Designing a minibinder against a Flavobacteriales heavy metal-binding domain-containing protein

The target is a heavy metal-binding domain-containing protein from Flavobacteriales.

Target sequence: MILTTTQNIEGHNIVDYLGIVSGIAYNNSYNHKGKKLSFKEMFNVSKYYQVYAEGLEIIKEEAFQKLKENAQQLKANAVVGIKVDIEPLSNSSHMVVSITGTAVKVAI

Starting minibinder sequence: SPNLPGGMELRDMILVFIEDLDEAKEEGFDEFRRDARDFFRRLRFEYGVSKKDMSKVIRLLEKRRDEVGGNKIKAEQYQEIINIVKEIQ

All structures and binding outcomes described here are computational predictions, and none has been measured.

Trial 1 makes Phe17Trp/Glu19Lys in the binder's first helix, and predicted affinity is much lower than for the starting design. Binder Phe17 rests against target Phe39, while Glu19 only grazes target Tyr30, Asn31 and Lys36. The variant cannot be placed reliably, so its contacts are unknown. Tryptophan may crowd the site, or the new lysine may repel target Lys36.

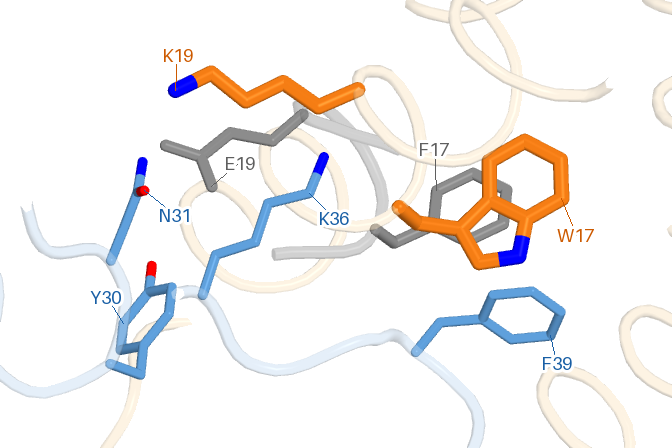
Phe17Trp and Glu19Lys near target Tyr30, Asn31, Lys36 and Phe39, with old side chains gray, new ones orange and target residues blue. These views use one predicted model apiece and draw its polar contacts as dashes; only those that persist from model to model count as bonds in the text.

Trial 2 applies Glu9Trp/Asp35Glu to the starting design, and the modelled interface improves. Glu9 has no consistent partner, whereas Trp9 lies against target Phe43, Val45 and Tyr48 and hydrogen-bonds to the backbone of target Met42. Tryptophan suits such a spot because it pairs a broad nonpolar ring with a hydrogen-bond donor. On the second helix, Glu35 keeps the salt bridge that Asp35 made with target Lys40. Trp9 is the likelier contributor, although it is not tested alone. Both replacements are carried forward.

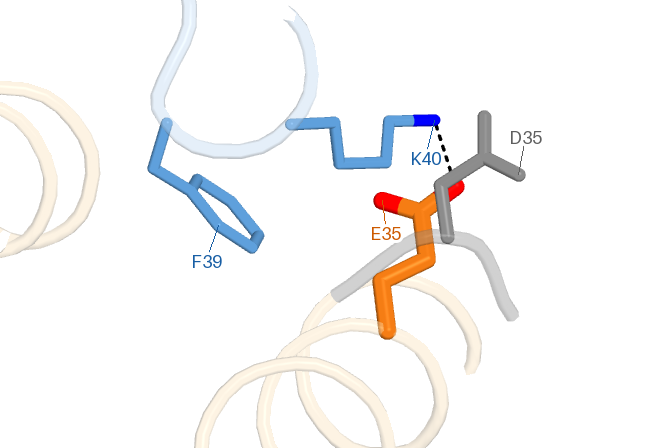
Asp35Glu beside target Phe39 and Lys40.

Trial 3, Ser1His/Leu15Tyr/Asp20Tyr/Phe32Ile, underperforms the best design so far by a wide margin in silico. Beforehand, binder Ser1 touches target Asn91, Leu15 touches target Ser93, and Phe32 meets target Phe39. Binder Asp20 forms a salt bridge with target Lys36 and a hydrogen bond to the backbone of target Phe39. Tyrosine cannot supply that charge, but with four changes and no dependable model of the complex, the cause stays open.

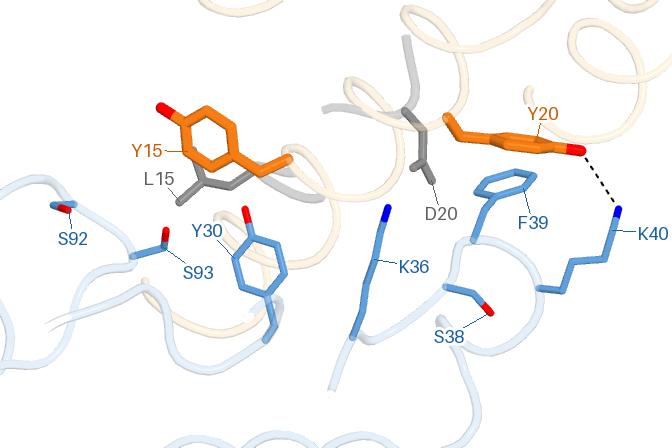
Asp20Tyr and Leu15Tyr with target Tyr30, Lys36, Phe39 and Ser93.

With Phe17Tyr/Asp20Asn in trial 4, predicted affinity is lower. The variant again has no trustworthy placement. Asparagine keeps the size of binder Asp20 but lacks the charge that pairs with target Lys36, and tyrosine adds a polar hydroxyl to the ring that meets target Phe39. Either change could be responsible.

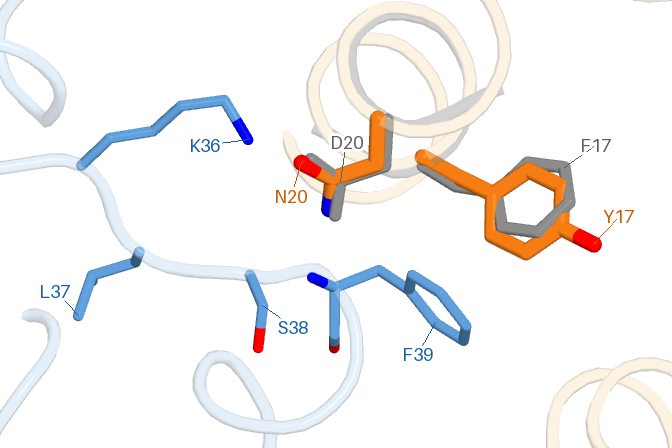
Asp20Asn and Phe17Tyr, laid onto the earlier design's pose, near target Lys36, Leu37, Ser38 and Phe39.

Trial 5 introduces Met8Trp/Asp20Gln, and the modelled interface deteriorates. Near the start of the first helix, Met8 contacts target Tyr48 and Tyr52, while Trp8 touches target Pro88 instead. Gln20 still hydrogen-bonds to the backbone of target Phe39 but loses the salt bridge to Lys36. Binder Trp9 also slips off target Val45. The loss may come from either end of this stretch of helix.

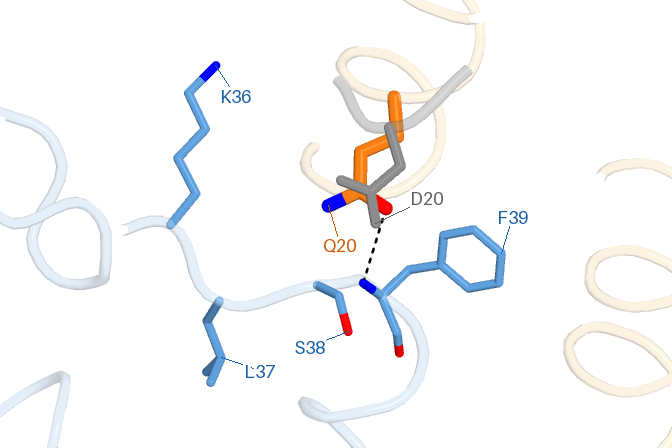
Asp20Gln beside target Lys36, Leu37, Ser38 and Phe39.

Predicted affinity is higher in trial 6, with Val16Ala/Glu19Asp. Binder Val16 sits among target Tyr30, Ser38, Phe39 and Met42. Alanine gives up Ser38 but gains a backbone hydrogen bond to Tyr30. Where Glu19 hydrogen-bonded to target Asn31, Asp19 bonds to Tyr30. Binder Leu15 also gains a backbone bond to Tyr30, and Asp12 gains a hydrogen bond to target Ser29. Shorter side chains plausibly let the helix settle against this target loop. Both replacements join the best design so far.

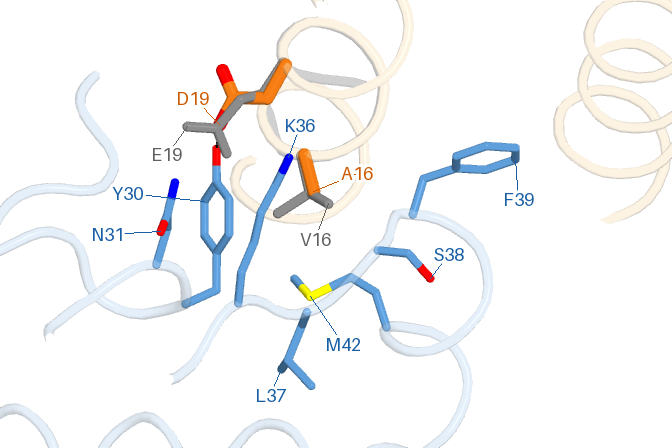
Val16Ala and Glu19Asp with target Tyr30, Asn31, Ser38, Phe39 and Met42.

Trial 7 combines Arg11Asp/Ala16Met/Asp19Tyr/Glu35Ser, and the modelled interface deteriorates sharply. Binder Arg11 hydrogen-bonded to the backbone of target Ser92, but Asp11 finds no lasting partner. Met16 and Tyr19 both lose their predecessors' hydrogen bonds to target Tyr30, and Ser35 cannot form the salt bridge with target Lys40. The whole binder shifts, and its Trp9 loses the bond to target Met42. Added bulk near Tyr30 may drive the movement, though too much changes to be sure.

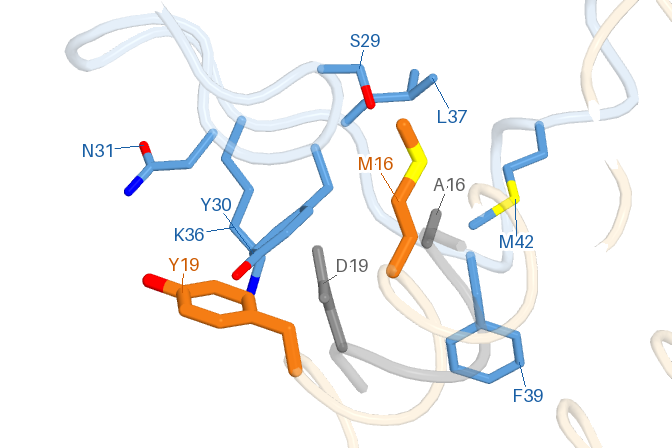
Ala16Met and Asp19Tyr near target Tyr30, Lys36, Phe39 and Met42.

In trial 8, Asp12Glu/Ala16Gly/Glu35Leu/Phe39Asn gives much lower predicted affinity. No reliable complex emerges, so only the old contacts offer clues. Binder Asp12 hydrogen-bonds to target Ser29 and Tyr48, an arrangement a longer side chain could upset. Glycine in place of Ala16 tends to destabilize a helix, and Leu35 cannot pair with target Lys40. Asparagine replaces the binder's Phe39, whose ring lies against the target's Phe39 and Phe43, putting a polar group on an oily surface.

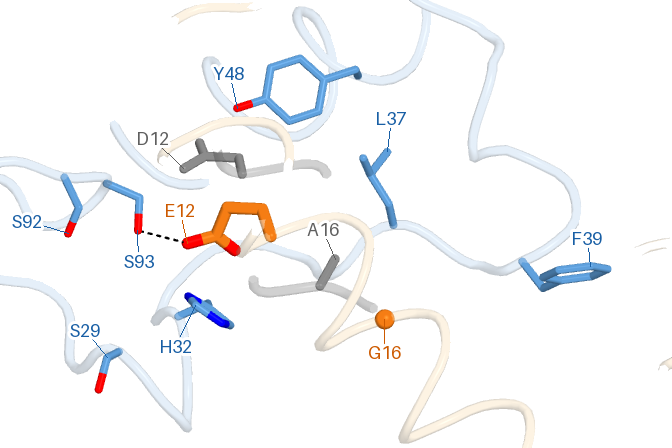
Asp12Glu and Ala16Gly near target Ser29, Phe39, Tyr48 and Ser93.

Trp9Tyr/Met13Asp, in trial 9, underperforms heavily in silico. Binder Trp9 covers target Met42, Phe43, Val45 and Tyr48, and Met13, a helical turn away, touches Met42 and Phe43. The variant's position on the target is uncertain. Burying aspartate against these nonpolar residues would be costly, because its charge would lose water without gaining a partner, and the smaller ring at position 9 may add to the loss.

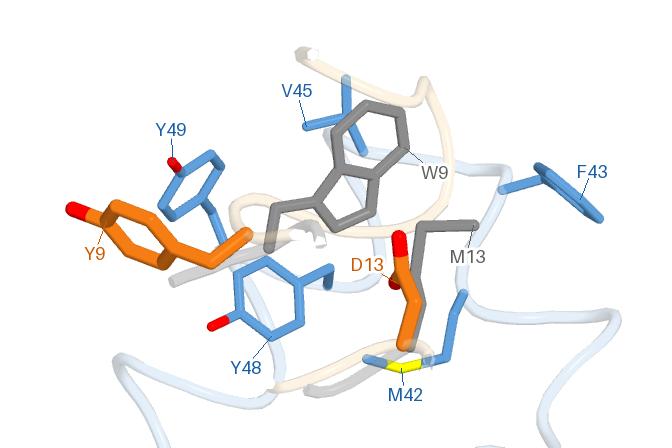
Trp9Tyr and Met13Asp, laid onto the earlier design's pose, near target Met42, Phe43, Val45 and Tyr48.

Trial 10 makes Trp9Tyr/Glu35Gln, and predicted affinity is lower. Tyr9 keeps the hydrogen bond to the backbone of target Met42 but no longer reaches Phe43. Gln35 touches target Phe39 and Lys40 without forming a salt bridge. Both losses could matter. The drop is smaller than in trial 9, which shares Tyr9, suggesting that Asp13 did additional harm there.

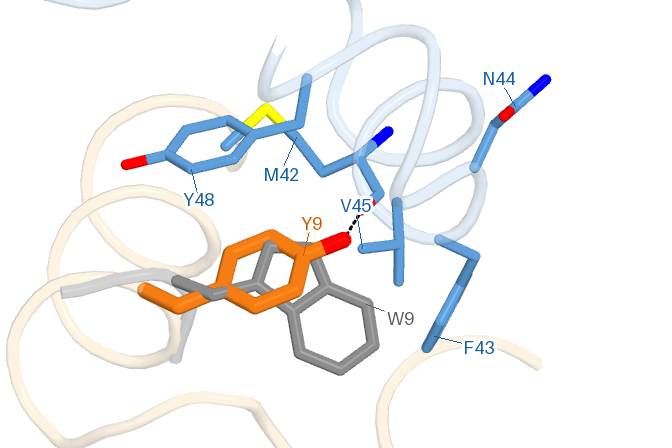
Trp9Tyr beside target Met42, Phe43, Val45 and Tyr48.

Trial 11 restores two starting residues with Ala16Val/Glu35Asp, and the modelled interface deteriorates. Asp35 keeps the salt bridge to target Lys40. Val16 regains contact with target Ser38, but the hydrogen bonds from binder positions 15, 16 and 19 to target Tyr30 all disappear. This mirrors trial 6 and supports the inference that branched valine holds the helix away from Tyr30, though Asp35 may also contribute.

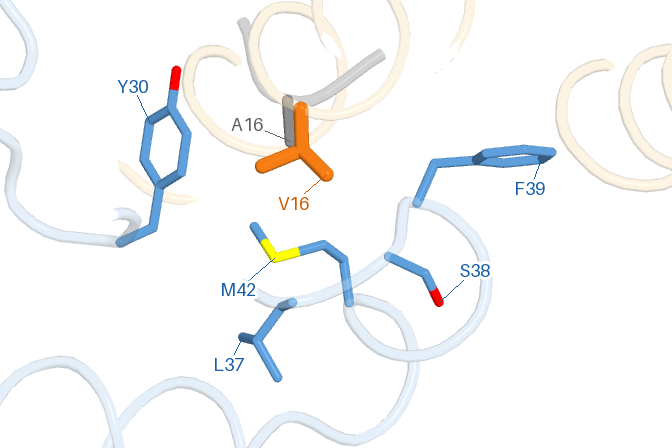
Ala16Val with target Tyr30, Ser38, Phe39 and Met42.

In trial 12, Met8Arg/Leu15Asn outperforms the best design so far in silico. Binder Met8 by now touches only target Tyr52. Arg8 keeps that contact, reaches Pro88, and hydrogen-bonds to the backbone of target Leu89, Ser92, Ser93 and His94. Arginine's long side chain ends in hydrogen-bond donors well suited to exposed backbone carbonyls. Asn15 retains the backbone bond to target Tyr30 and adds a hydrogen bond to Ser93, which leucine's side chain could not make. These gains appear to outweigh the loss of binder Arg11's bond to target Ser92, and both replacements are kept.

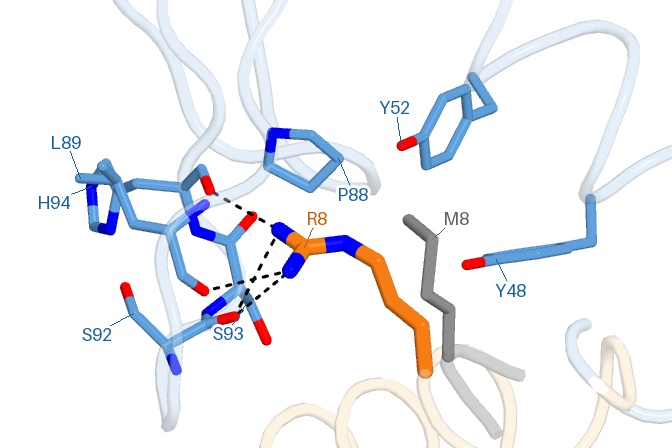
Met8Arg with target Tyr52, Pro88, Leu89, Ser92, Ser93 and His94.

Predicted affinity is far lower with Met13Val/Asn15Met in trial 13. The shorter Val13 touches target Phe39 and Met42 but loses Phe43. Met15 still leans on target Tyr30, yet the hydrogen bonds to Tyr30 and Ser93 are gone. The result suggests that reach matters at position 13, polarity at position 15, or both.

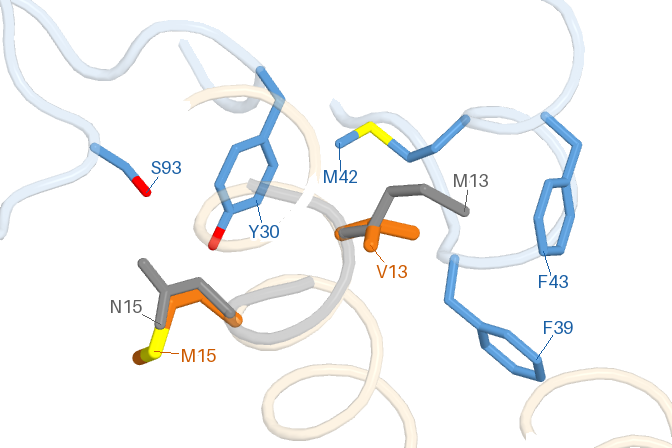
Met13Val and Asn15Met near target Tyr30, Phe39, Met42, Phe43 and Ser93.

Trial 14, Phe17Met/Arg42Lys, leaves predicted affinity about the same. Met17 takes over the contact with target Phe39, and Lys42, on the binder's second helix, lies against target Phe43 as arginine did, presumably through its hydrocarbon stem. Binder Asp12 gains contact with target Met42, while Asp20 loses its bond to the Phe39 backbone. The pair is not adopted.

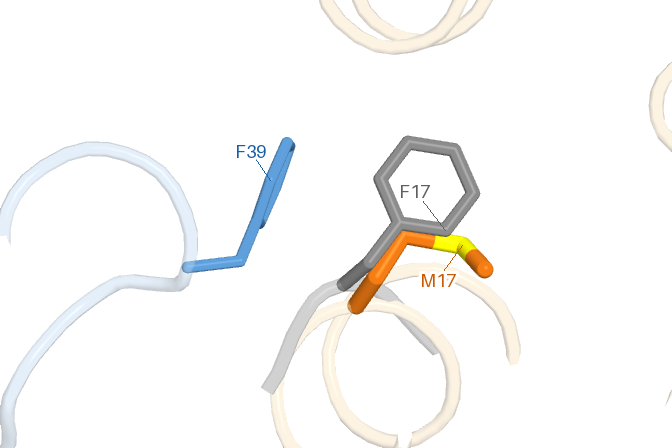
Phe17Met beside target Phe39.

With Phe17Met/Tyr47Met in trial 15, the modelled interface is essentially unchanged in quality. Met17 again meets target Phe39, and Met47, on the second helix, preserves tyrosine's contact with target Phe43. The binder's Asp20 once more loses its hydrogen bond, while Asp12 and Ala16 gain contact with target Met42. Neither replaced position seems to require an aromatic ring, and the best design so far stands.

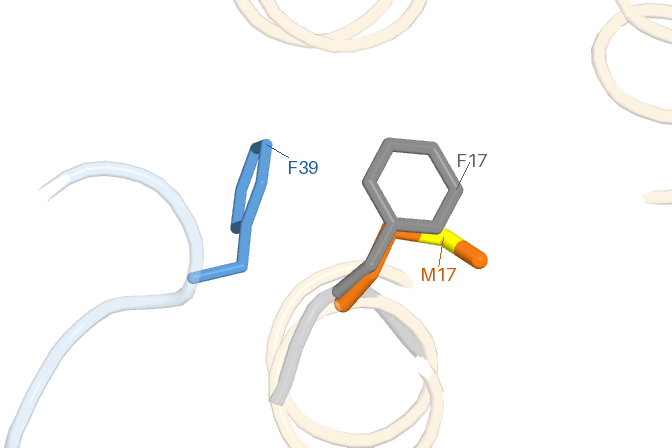
Phe17Met next to target Phe39.

Trial 16 brings together Phe17Met/Phe39Leu/Arg42Lys/Tyr47Phe, and the modelled interface improves. Met17 stays on target Phe39, and Lys42 and Phe47 stay on target Phe43. Binder Leu39 keeps both target rings as partners and also touches Lys40. Binder Met13 and Phe40 now reach target Phe39, and Pro5 gains a backbone hydrogen bond to target Tyr49. In exchange, Trp9 leaves target Phe43, and Ala16 loses its Phe39 contact and its Tyr30 bond. Since Phe17Met/Arg42Lys made little difference before, the gain probably involves Leu39, Phe47 or the combination, perhaps through snugger nonpolar packing. All four are carried forward.

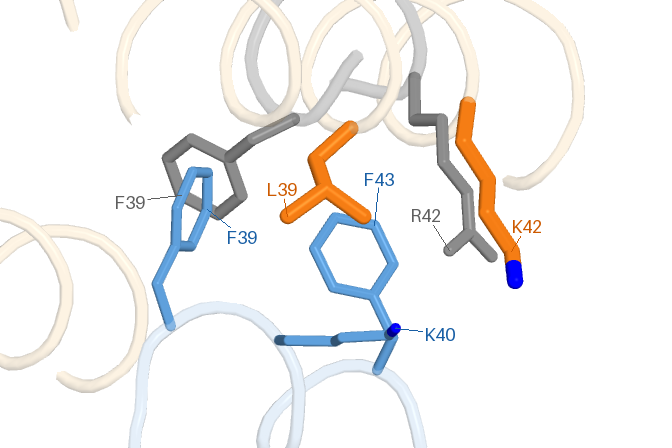
Phe39Leu and Arg42Lys against target Phe39, Lys40 and Phe43.

Trial 17 makes Asp12Tyr/Ala16Asn/Asp20Thr/Glu35Asp, and predicted affinity is much lower. The variant has no credible placement. Tyrosine is probably too large to reproduce binder Asp12's hydrogen bonds to target Ser29, Tyr48 and Ser93, and Asn16 adds bulk beside target Tyr30. Thr20 may miss Asp20's bond to the target Phe39 backbone, while Asp35 at least keeps the charge facing target Lys40. Their separate effects are unknown.

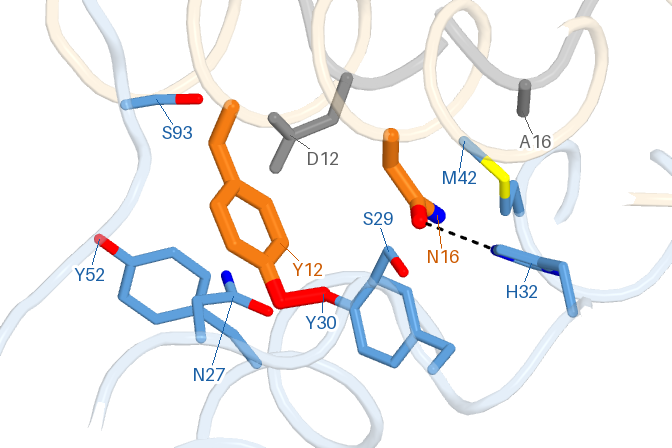
Asp12Tyr and Ala16Asn near target Ser29, Tyr30, Met42 and Ser93.

The best design overall comes from trial 16 and carries Met8Arg/Glu9Trp/Leu15Asn/Val16Ala/Phe17Met/Glu19Asp/Asp35Glu/Phe39Leu/Arg42Lys/Tyr47Phe. It far outperforms the starting design in silico, and its interface is predicted with confidence.

Final sequence: SPNLPGGRWLRDMINAMIDDLDEAKEEGFDEFRREARDLFRKLRFEFGVSKKDMSKVIRLLEKRRDEVGGNKIKAEQYQEIINIVKEIQ

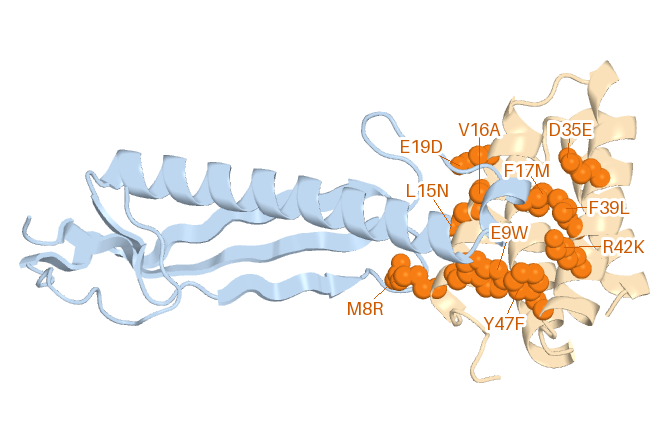
The whole final complex, with the target pale blue, the binder pale orange and side chains that differ from the start as orange spheres.

The predictions favor a binder that covers the target's helical patch of Phe39, Met42 and Phe43 with nonpolar side chains. Binder Met13, Met17, Leu39, Phe40, Leu43 and Phe47 do this, helped by the stem of Lys42. Beside them, position 9 favors tryptophan, which rests on target Tyr48 and hydrogen-bonds to the Met42 backbone.

Along the target's loops, the predictions favor well-fitted polar groups. Binder Arg8 reaches the backbone of target Leu89 and Ser92, Asp12 links target Ser29, Tyr48 and Ser93, and Asn15 and Asp19 engage target Tyr30, with small Ala16 apparently leaving room. Acidic residues suit the nearby lysines: binder Glu23 pairs with target Lys36 and Glu35 with Lys40, while Asp20 holds the target Phe39 backbone.

The predictions argue against charged or short side chains at binder position 13, polar ones at 39, anything bulkier than alanine or as flexible as glycine at 16, replacing Asp12 or Asp20, and removing the negative charge at 35. Because every trial changes several residues together, these preferences are inferences from the combined pattern.